Substitutions in a minibinder against a DUF465 domain-containing protein

Target sequence: MTETEDNVETETFRRLERLRELRIEHRDLDDVIHRLQMDLYINEVQLRRLKKRKLLLKDQISRLESELIPDLNA

Starting binder, 77 residues: PEGMTEEEKRKARKILTDNIRNNIETFEILSRIVEGYEKRGDEDEEERRGMIEDFLDVMGNVASTIEKNKEAIKALQ

In silico complex, binder last:
């Protein structure tokens, strides 16, 4: 009983920490993309790949939010 | 140099210096992102490796840009 509750709480904590990490990464990646667009030397292929990854991060965040906070699904 | 006024050199050095500062900050953010990926053990190993390689490639280009700007500043001395 107690071990099962500890495992559920641990798993929930891990998922919340994962969500926090993904949000930080998304913000940092957005910052990088913005700074690279201001760069005197621009690699457009590389920039496009980073933008695609930013979208993938957003999808991962949305899925995890739906698993943890269903009422955000509006 | 040849043909540039001292004012034009001063403006060029400032632009290059500002770009160096911006790119150093960009490099630092990318380093944090890579560190985050290296600590994760719960993702697909191939996907994680691919993401790290992409970020390291960007970091290399940023570092190259920094070095090019430093050389341009030396050329204005």
């Amino acid at each position: 009983m107690t071990e099962t509750e500890d495992n559920v709480e641990t798993e929930t904590f891990r998922r919340l920490e994962r969500l926090r990490e993904l949000r930080i990464e998304h913000r940092d990646l957005d910052d990088v993309i913005h700074r690279l667009q201001m760069d005197l030397y621009i690699n457009e292929v590389q920039l496009r790949r980073l933008k695609k990854r930013k979208l993938l991060l957003k999808d991962q965040i949305s899925r995890l939010e739906s698993e943890l906070i269903p009422d955000l699904n509006a | 140099p040849e043909g540039m006024t001292e004012e034009e050199k001063r403006k060029a050095r400032k632009i290059l210096t500002d770009n160096i500062r911006n790119n150093i900050e960009t490099f630092e953010i990318l380093s944090r992102i890579v560190e985050g990926y290296e600590k994760r053990g719960d993702e697909d190993e191939e996907e994680r490796r691919g993401m790290i390689e992409d970020f390291l490639d960007v970091m290399g280009n940023v570092a190259s840009t920094i070095e090019k700007n430093k050389e341009a500043i030396k050329a204005l001395q």

Every structure and binding outcome here is a computer prediction, not a measurement.

1. Lys68, in the binder's second helix, only grazes the target's Tyr41. Does K68R make a better predicted binder? No, the mutant is about the same, so the starting design stands. Arginine grazes Tyr41 too, and swapping one long, positive side chain for another probably matters little at so light a contact.

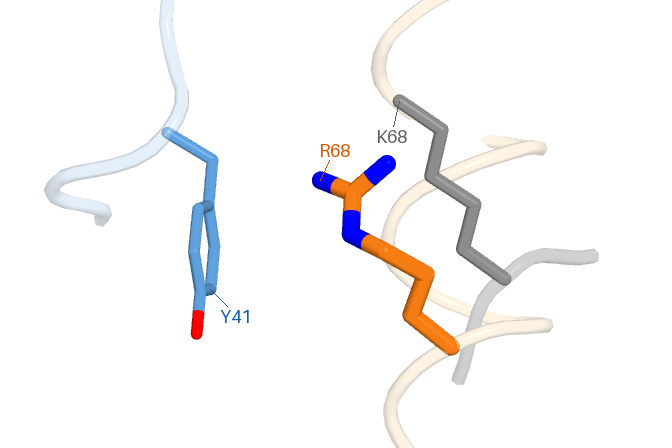
K68R beside the target's Tyr41, with the old side chain gray, the new one orange and target residues blue. The close-ups each come from a single predicted structure, whose polar contacts are dashed; a bond that most other predictions lack is treated as absent in the text.

2. Asn23, in the binder's first helix, hydrogen-bonds to Asp39 in a target loop. Will the target be held less tightly after N23H? No, about equally tightly in the model, and Asn23 stays. Histidine rests against Asp39 without the bond, while the binder's Thr26 picks up the target's Val32. Either the bond is worth little or the new packing offsets its loss.

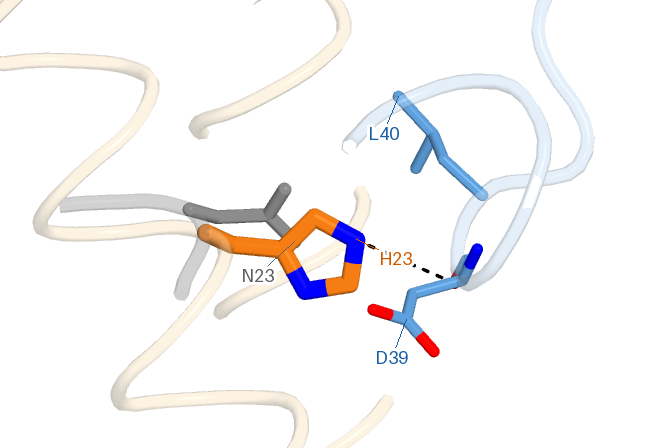
N23H with the target's Asp39 and Leu40.

3. The binder's Asn61, in the second helix, hydrogen-bonds to the target's Gln46. True or false: N61T strengthens predicted binding. False; it is essentially unchanged, and the substitution is set aside. Threonine keeps the bond and also touches the target's Ile42, while other contacts come and go. Its hydroxyl seems an adequate stand-in for the amide.

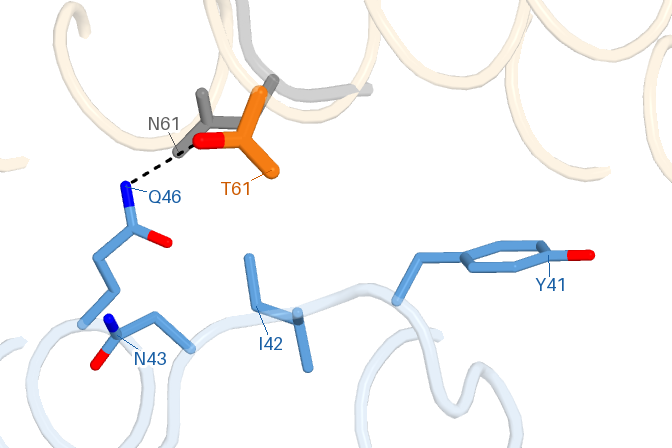
N61T with the target's Tyr41, Ile42, Asn43 and Gln46.

4. Ile29, in the binder's first helix, lies against Asp28, Asp31, Val32 and Arg35 on a target helix. Is binding predicted to be better after I29M, or not? It is far worse, and Ile29 stays. Methionine touches only Asp31 and Val32, and hydrogen bonds vanish between the binder's Asn22 and the target's Arg35, and between the binder's Tyr37 and the target's Glu25. Both side chains are hydrophobic, so shape is the likely issue: compact, branched isoleucine may seat the helix in a way that long, flexible methionine cannot.

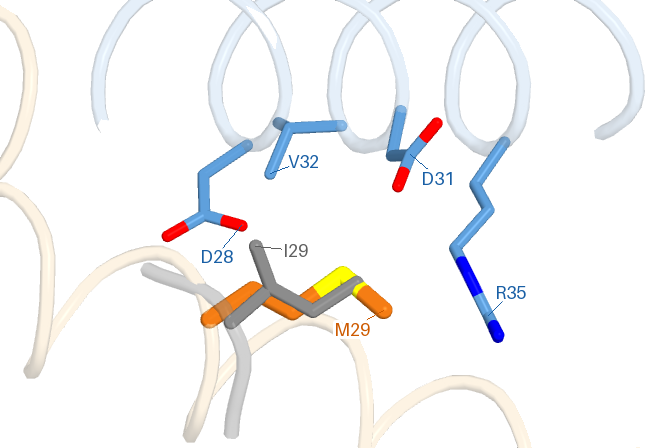
I29M with the target's Asp28, Asp31, Val32 and Arg35.

5. Thr65, in the binder's second helix, barely reaches the target's Asp39 and Tyr41. What's the verdict on T65S? Favourable: predicted binding improves, and this mutant becomes the best design so far. Serine hydrogen-bonds to Asp39 and sits against Tyr41. The binder's Asn19 also gains a bond to Asp39, its Asn22 bonds to the backbone of the target's Arg35, and its Thr26 meets the target's Val32. Shedding a methyl group may free the hydroxyl to turn toward the carboxylate and let the loop settle closer.

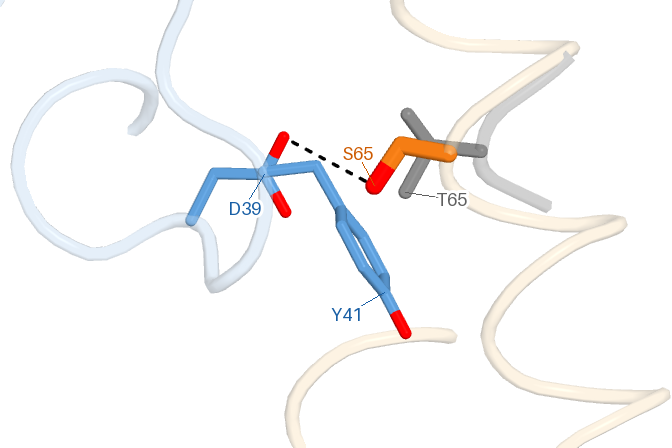
T65S with the target's Asp39 and Tyr41.

6. With Ser65 in place, the binder's Lys68 rests against the target's Tyr41. Which way does K68R shift predicted affinity now? Neither way to speak of, so Lys68 remains. Arginine lies against the ring as lysine does, suggesting that either long side chain can supply this contact.

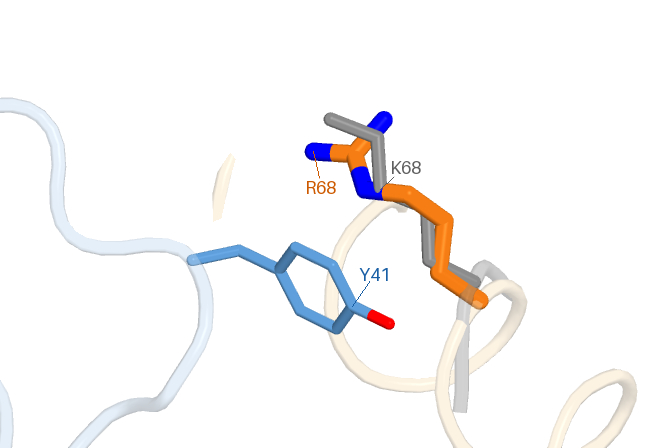
K68R in the Ser65 design, with the target's Tyr41.

7. The binder's Asn23 still hydrogen-bonds to the target's Asp39. Does N23S make a better binder? No, it is predicted to be no different, and it is not kept. The shorter serine hardly reaches Asp39, and the binder's Asn19 loses its hold on the target's Asp39 and Leu40. Since histidine is tolerated too, the bond from position 23 looks dispensable.

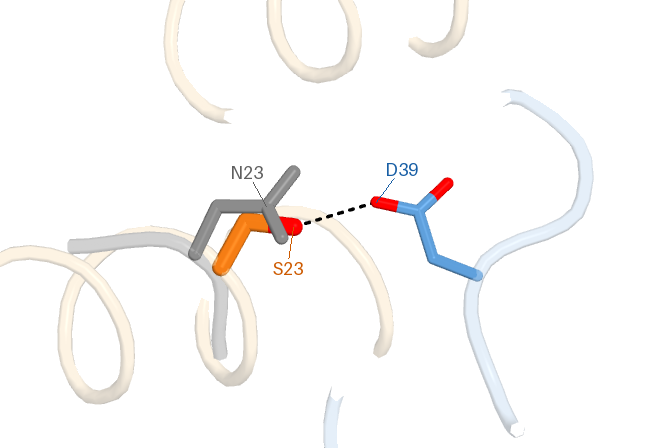
N23S with the target's Asp39.

8. Val58, in the binder's second helix, nestles against the target's Gln46 and Leu50. Will the target be bound less tightly after V58I? Yes, less tightly according to the model, so Val58 stays. Isoleucine touches the same residues, but the binder's Asn19 parts from the target's Asp39 and Leu40, and its Thr26 from Val32. The extra carbon may wedge the two proteins apart at a spot that valine already fills.

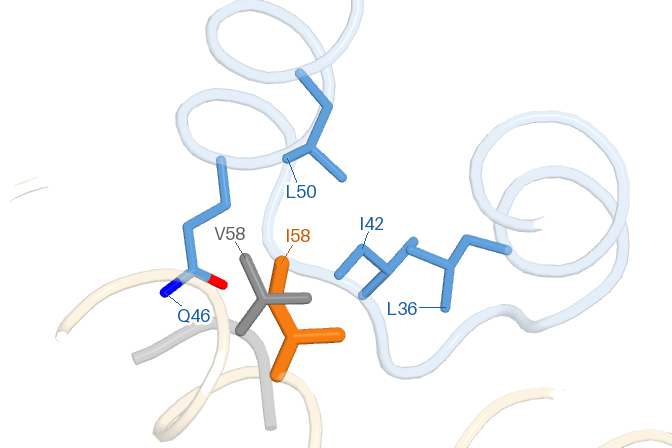
V58I with the target's Leu36, Ile42, Gln46 and Leu50.

9. The binder's Ser65 hydrogen-bonds to the target's Asp39 and touches Tyr41. True or false: S65Y strengthens binding. False; predicted binding weakens, and serine is retained. Tyrosine leans on both residues but makes no bond to Asp39, and the binder's Asn19 loses its contacts with that loop. Taken with threonine, this suggests that a hydroxyl helps here only when it is placed to bond with Asp39.

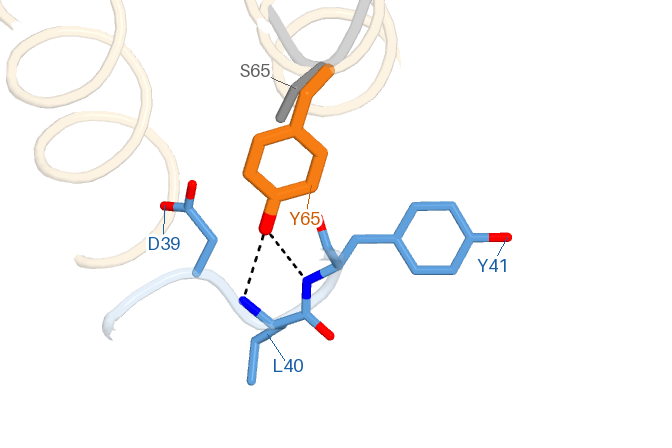
S65Y with the target's Asp39, Leu40 and Tyr41.

10. Glu43, in the loop between the binder's helices, forms a salt bridge with the target's Arg18. Is binding better after E43I, or not? Not better; the prediction is about unchanged, and Glu43 stays. Isoleucine finds no lasting contact with the target. A salt bridge at the rim of an interface often adds little, because water competes for both charges, and that may be the case here.

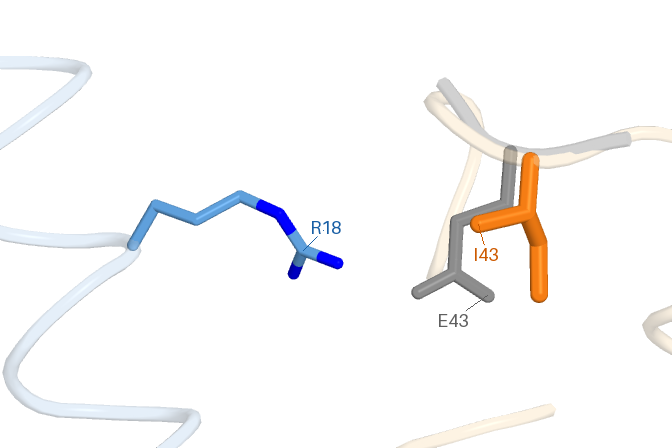
E43I with the target's Arg18.

11. The binder's Asn61 has its hydrogen bond to the target's Gln46. What's the verdict on N61E? Unfavourable, with weaker predicted binding, so Asn61 is kept. Glutamate loses the bond and merely brushes the target's Ile42 and Asn43. The binder's Asn19 and Thr26 lose contacts too. Asparagine and threonine both bond to Gln46 and fare alike, so a short, neutral polar group probably suits this spot better than a longer, charged one.

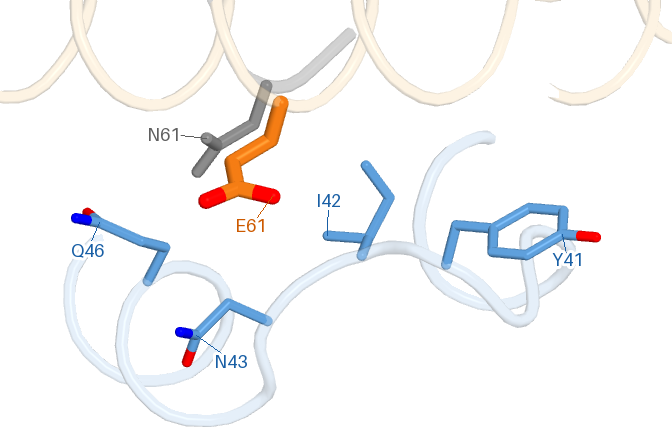
N61E with the target's Tyr41, Ile42, Asn43 and Gln46.

12. Ile33, in the binder's first helix, rests on the target's Asp28. In which direction does I33N move affinity? Neither; it is expected to stay about level, and the substitution is not carried forward. Asparagine hydrogen-bonds to Asp28, amid small gains and losses elsewhere. Beside a carboxylate, a polar bond and a hydrophobic contact appear to be a fair trade.

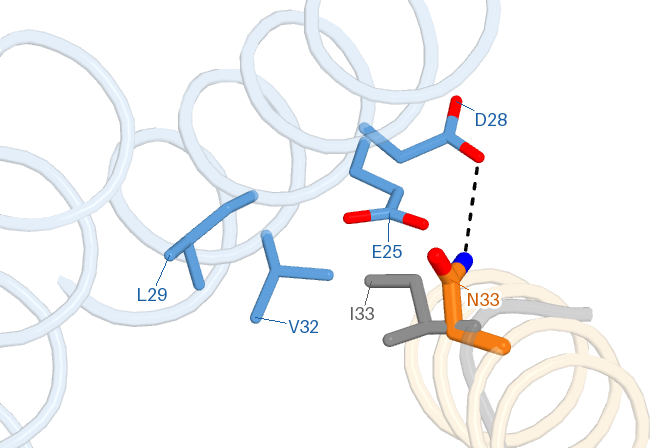
I33N with the target's Glu25, Asp28, Leu29 and Val32.

13. The binder's own Glu25, in the first helix, lies along the target's Arg35 and forms a salt bridge with it. Does E25D make a better binder? No, it is much the same in the model, and glutamate stays. Aspartate preserves both interactions, and the binder's Asn19 adds a bond to the backbone of the target's Leu40. Arginine's flexibility probably lets it meet either length of acid.

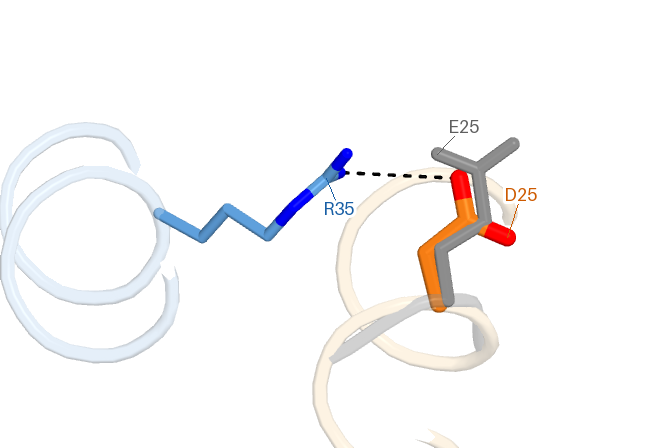
E25D with the target's Arg35.

14. Asp57, in the binder's second helix, hydrogen-bonds to the target's Gln46. Will the target be bound less tightly after D57L? Yes, the computed binding is looser, so Asp57 remains. Leucine cannot hydrogen-bond through its side chain and scarcely touches Gln46. With no other contact changing, the lost bond is the likeliest cause.

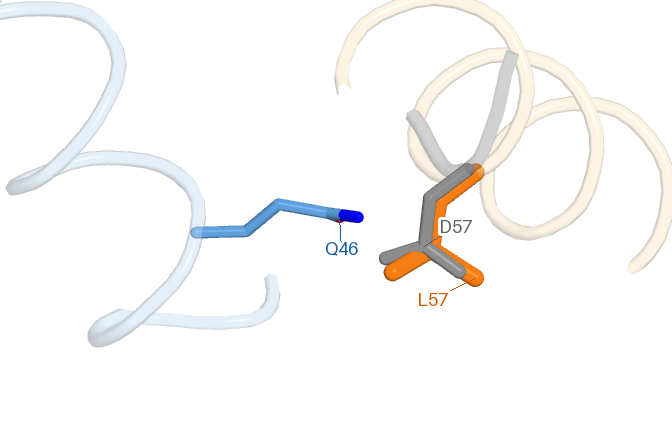
D57L with the target's Gln46.

15. Asn22, in the binder's first helix, touches the target's Arg35 and hydrogen-bonds to both its side chain and its backbone. True or false: N22I strengthens binding. False; it is predicted to weaken, and Asn22 is kept. Isoleucine still touches Arg35 but makes neither bond, and the binder's Asn19 slips off the target's Asp39 and Leu40. Packing alone apparently cannot replace the amide's bonds.

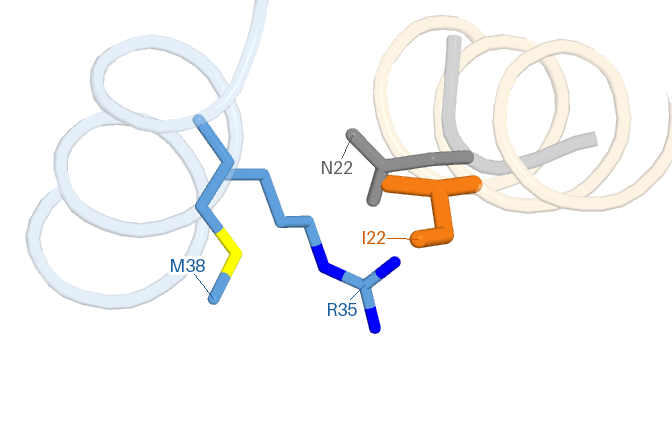
N22I with the target's Arg35 and Met38.

16. Arg40, in the binder's loop, sits close to another positive charge, the target's Arg18. Is binding better after R40T, or not? The prediction is worse, so Arg40 stays. Threonine has no stable contact with the target, and the binder's Asn19 and Thr26 lose contacts farther away. Removing a repulsion ought to help, so the local contacts do not explain this result. Arginine's attraction to the target's nearby Glu21 and Glu25 is one possibility.

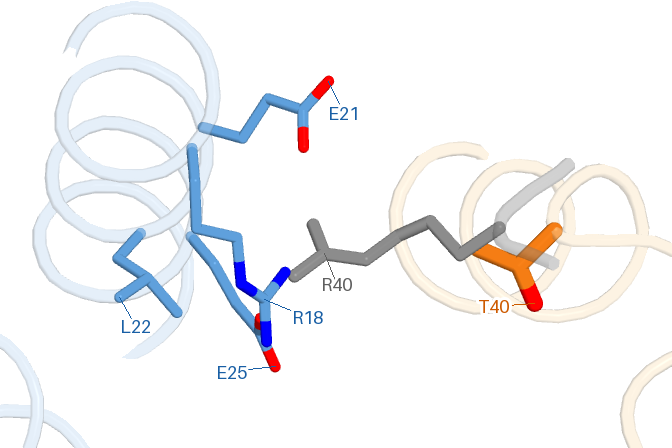
R40T with the target's Arg18, Glu21, Leu22 and Glu25.

17. Phe55, in the binder's second helix, presses against the target's Leu29, Leu50 and Arg53. What's the verdict on F55Y? Favourable: modelled binding improves, and this mutant, which also carries T65S, is now the best design so far. Tyrosine gives up the leucines but stays against Arg53 and hydrogen-bonds to the target's Glu25. The binder's Ile33 and Arg40 gain contacts with the target's Glu25 and Glu21 respectively, and its Asn19 bonds to the backbone of the target's Leu40. The binder's Asn23 loses its bond to Asp39, and Ser65 its contact with Tyr41. The likely benefit is that the added hydroxyl reaches a carboxylate while the ring still provides packing.

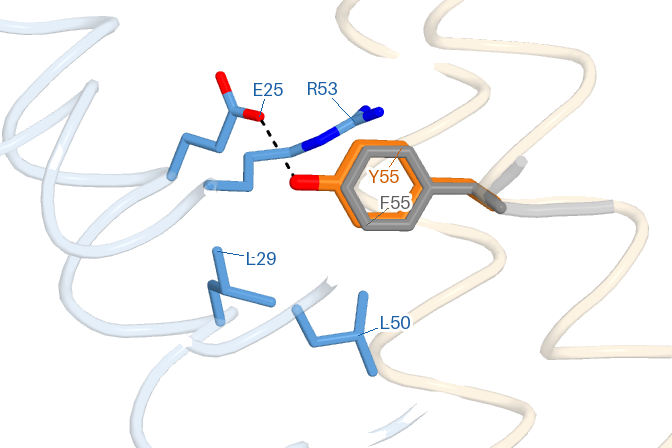
F55Y with the target's Glu25, Leu29, Leu50 and Arg53.

18. The binder's Asn22 still bonds to the side chain and backbone of the target's Arg35. Which way does N22D shift affinity? Downward, the model predicts, and Asn22 remains. Aspartate forms a salt bridge with Arg35 but loses the backbone bond. The binder's Ile15 lets go of the target's Leu40, and its Asn19 loses its bonds to Asp39 and Leu40. Like isoleucine, aspartate has no side-chain hydrogen to offer a backbone carbonyl, which may explain why both fall short of asparagine.

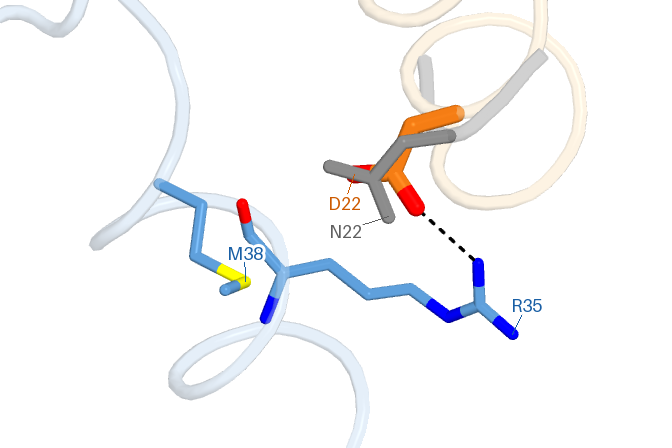
N22D with the target's Arg35 and Met38.

The best design overall carries T65S+F55Y. It is predicted to bind far better than the starting design, and its interface is modelled with confidence.

Final sequence: PEGMTEEEKRKARKILTDNIRNNIETFEILSRIVEGYEKRGDEDEEERRGMIEDYLDVMGNVASSIEKNKEAIKALQ

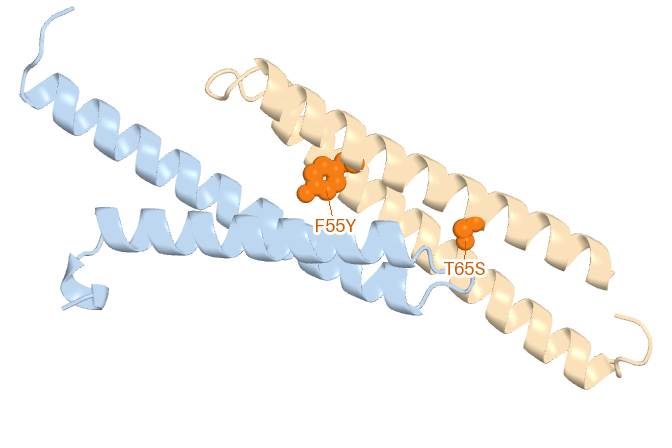
The whole final complex, with the target pale blue, the binder pale orange and the side chains that differ from the start as orange spheres.

So what does this target want from a binder? The predictions favour close-fitting hydrophobic side chains supported by well-placed hydrogen bonds. On the binder's first helix, they favour branched Ile29 against the target's surface from Asp28 to Arg35, and the amide of Asn22 bonded to Arg35. On the second helix, they favour small Val58 against the target's Gln46 and Leu50, with Asp57 and a short, neutral residue at 61, asparagine or threonine, bonding to Gln46. The gains come from hydroxyls that reach the target's acids: Ser65 to Asp39, and Tyr55 to Glu25. Arg40 in the binder's loop is also worth keeping, and in the final model it forms a salt bridge with the target's Glu21.

Binder positions 23, 33, 43 and 68 tolerate the substitutions tried, and either acid serves at 25. The predictions argue most strongly against methionine at 29. They also disfavour extra bulk at 58 or 65, threonine at 40, and giving up the hydrogen bonds at 22, 57 or 61, whether for a hydrophobic side chain or a new charge.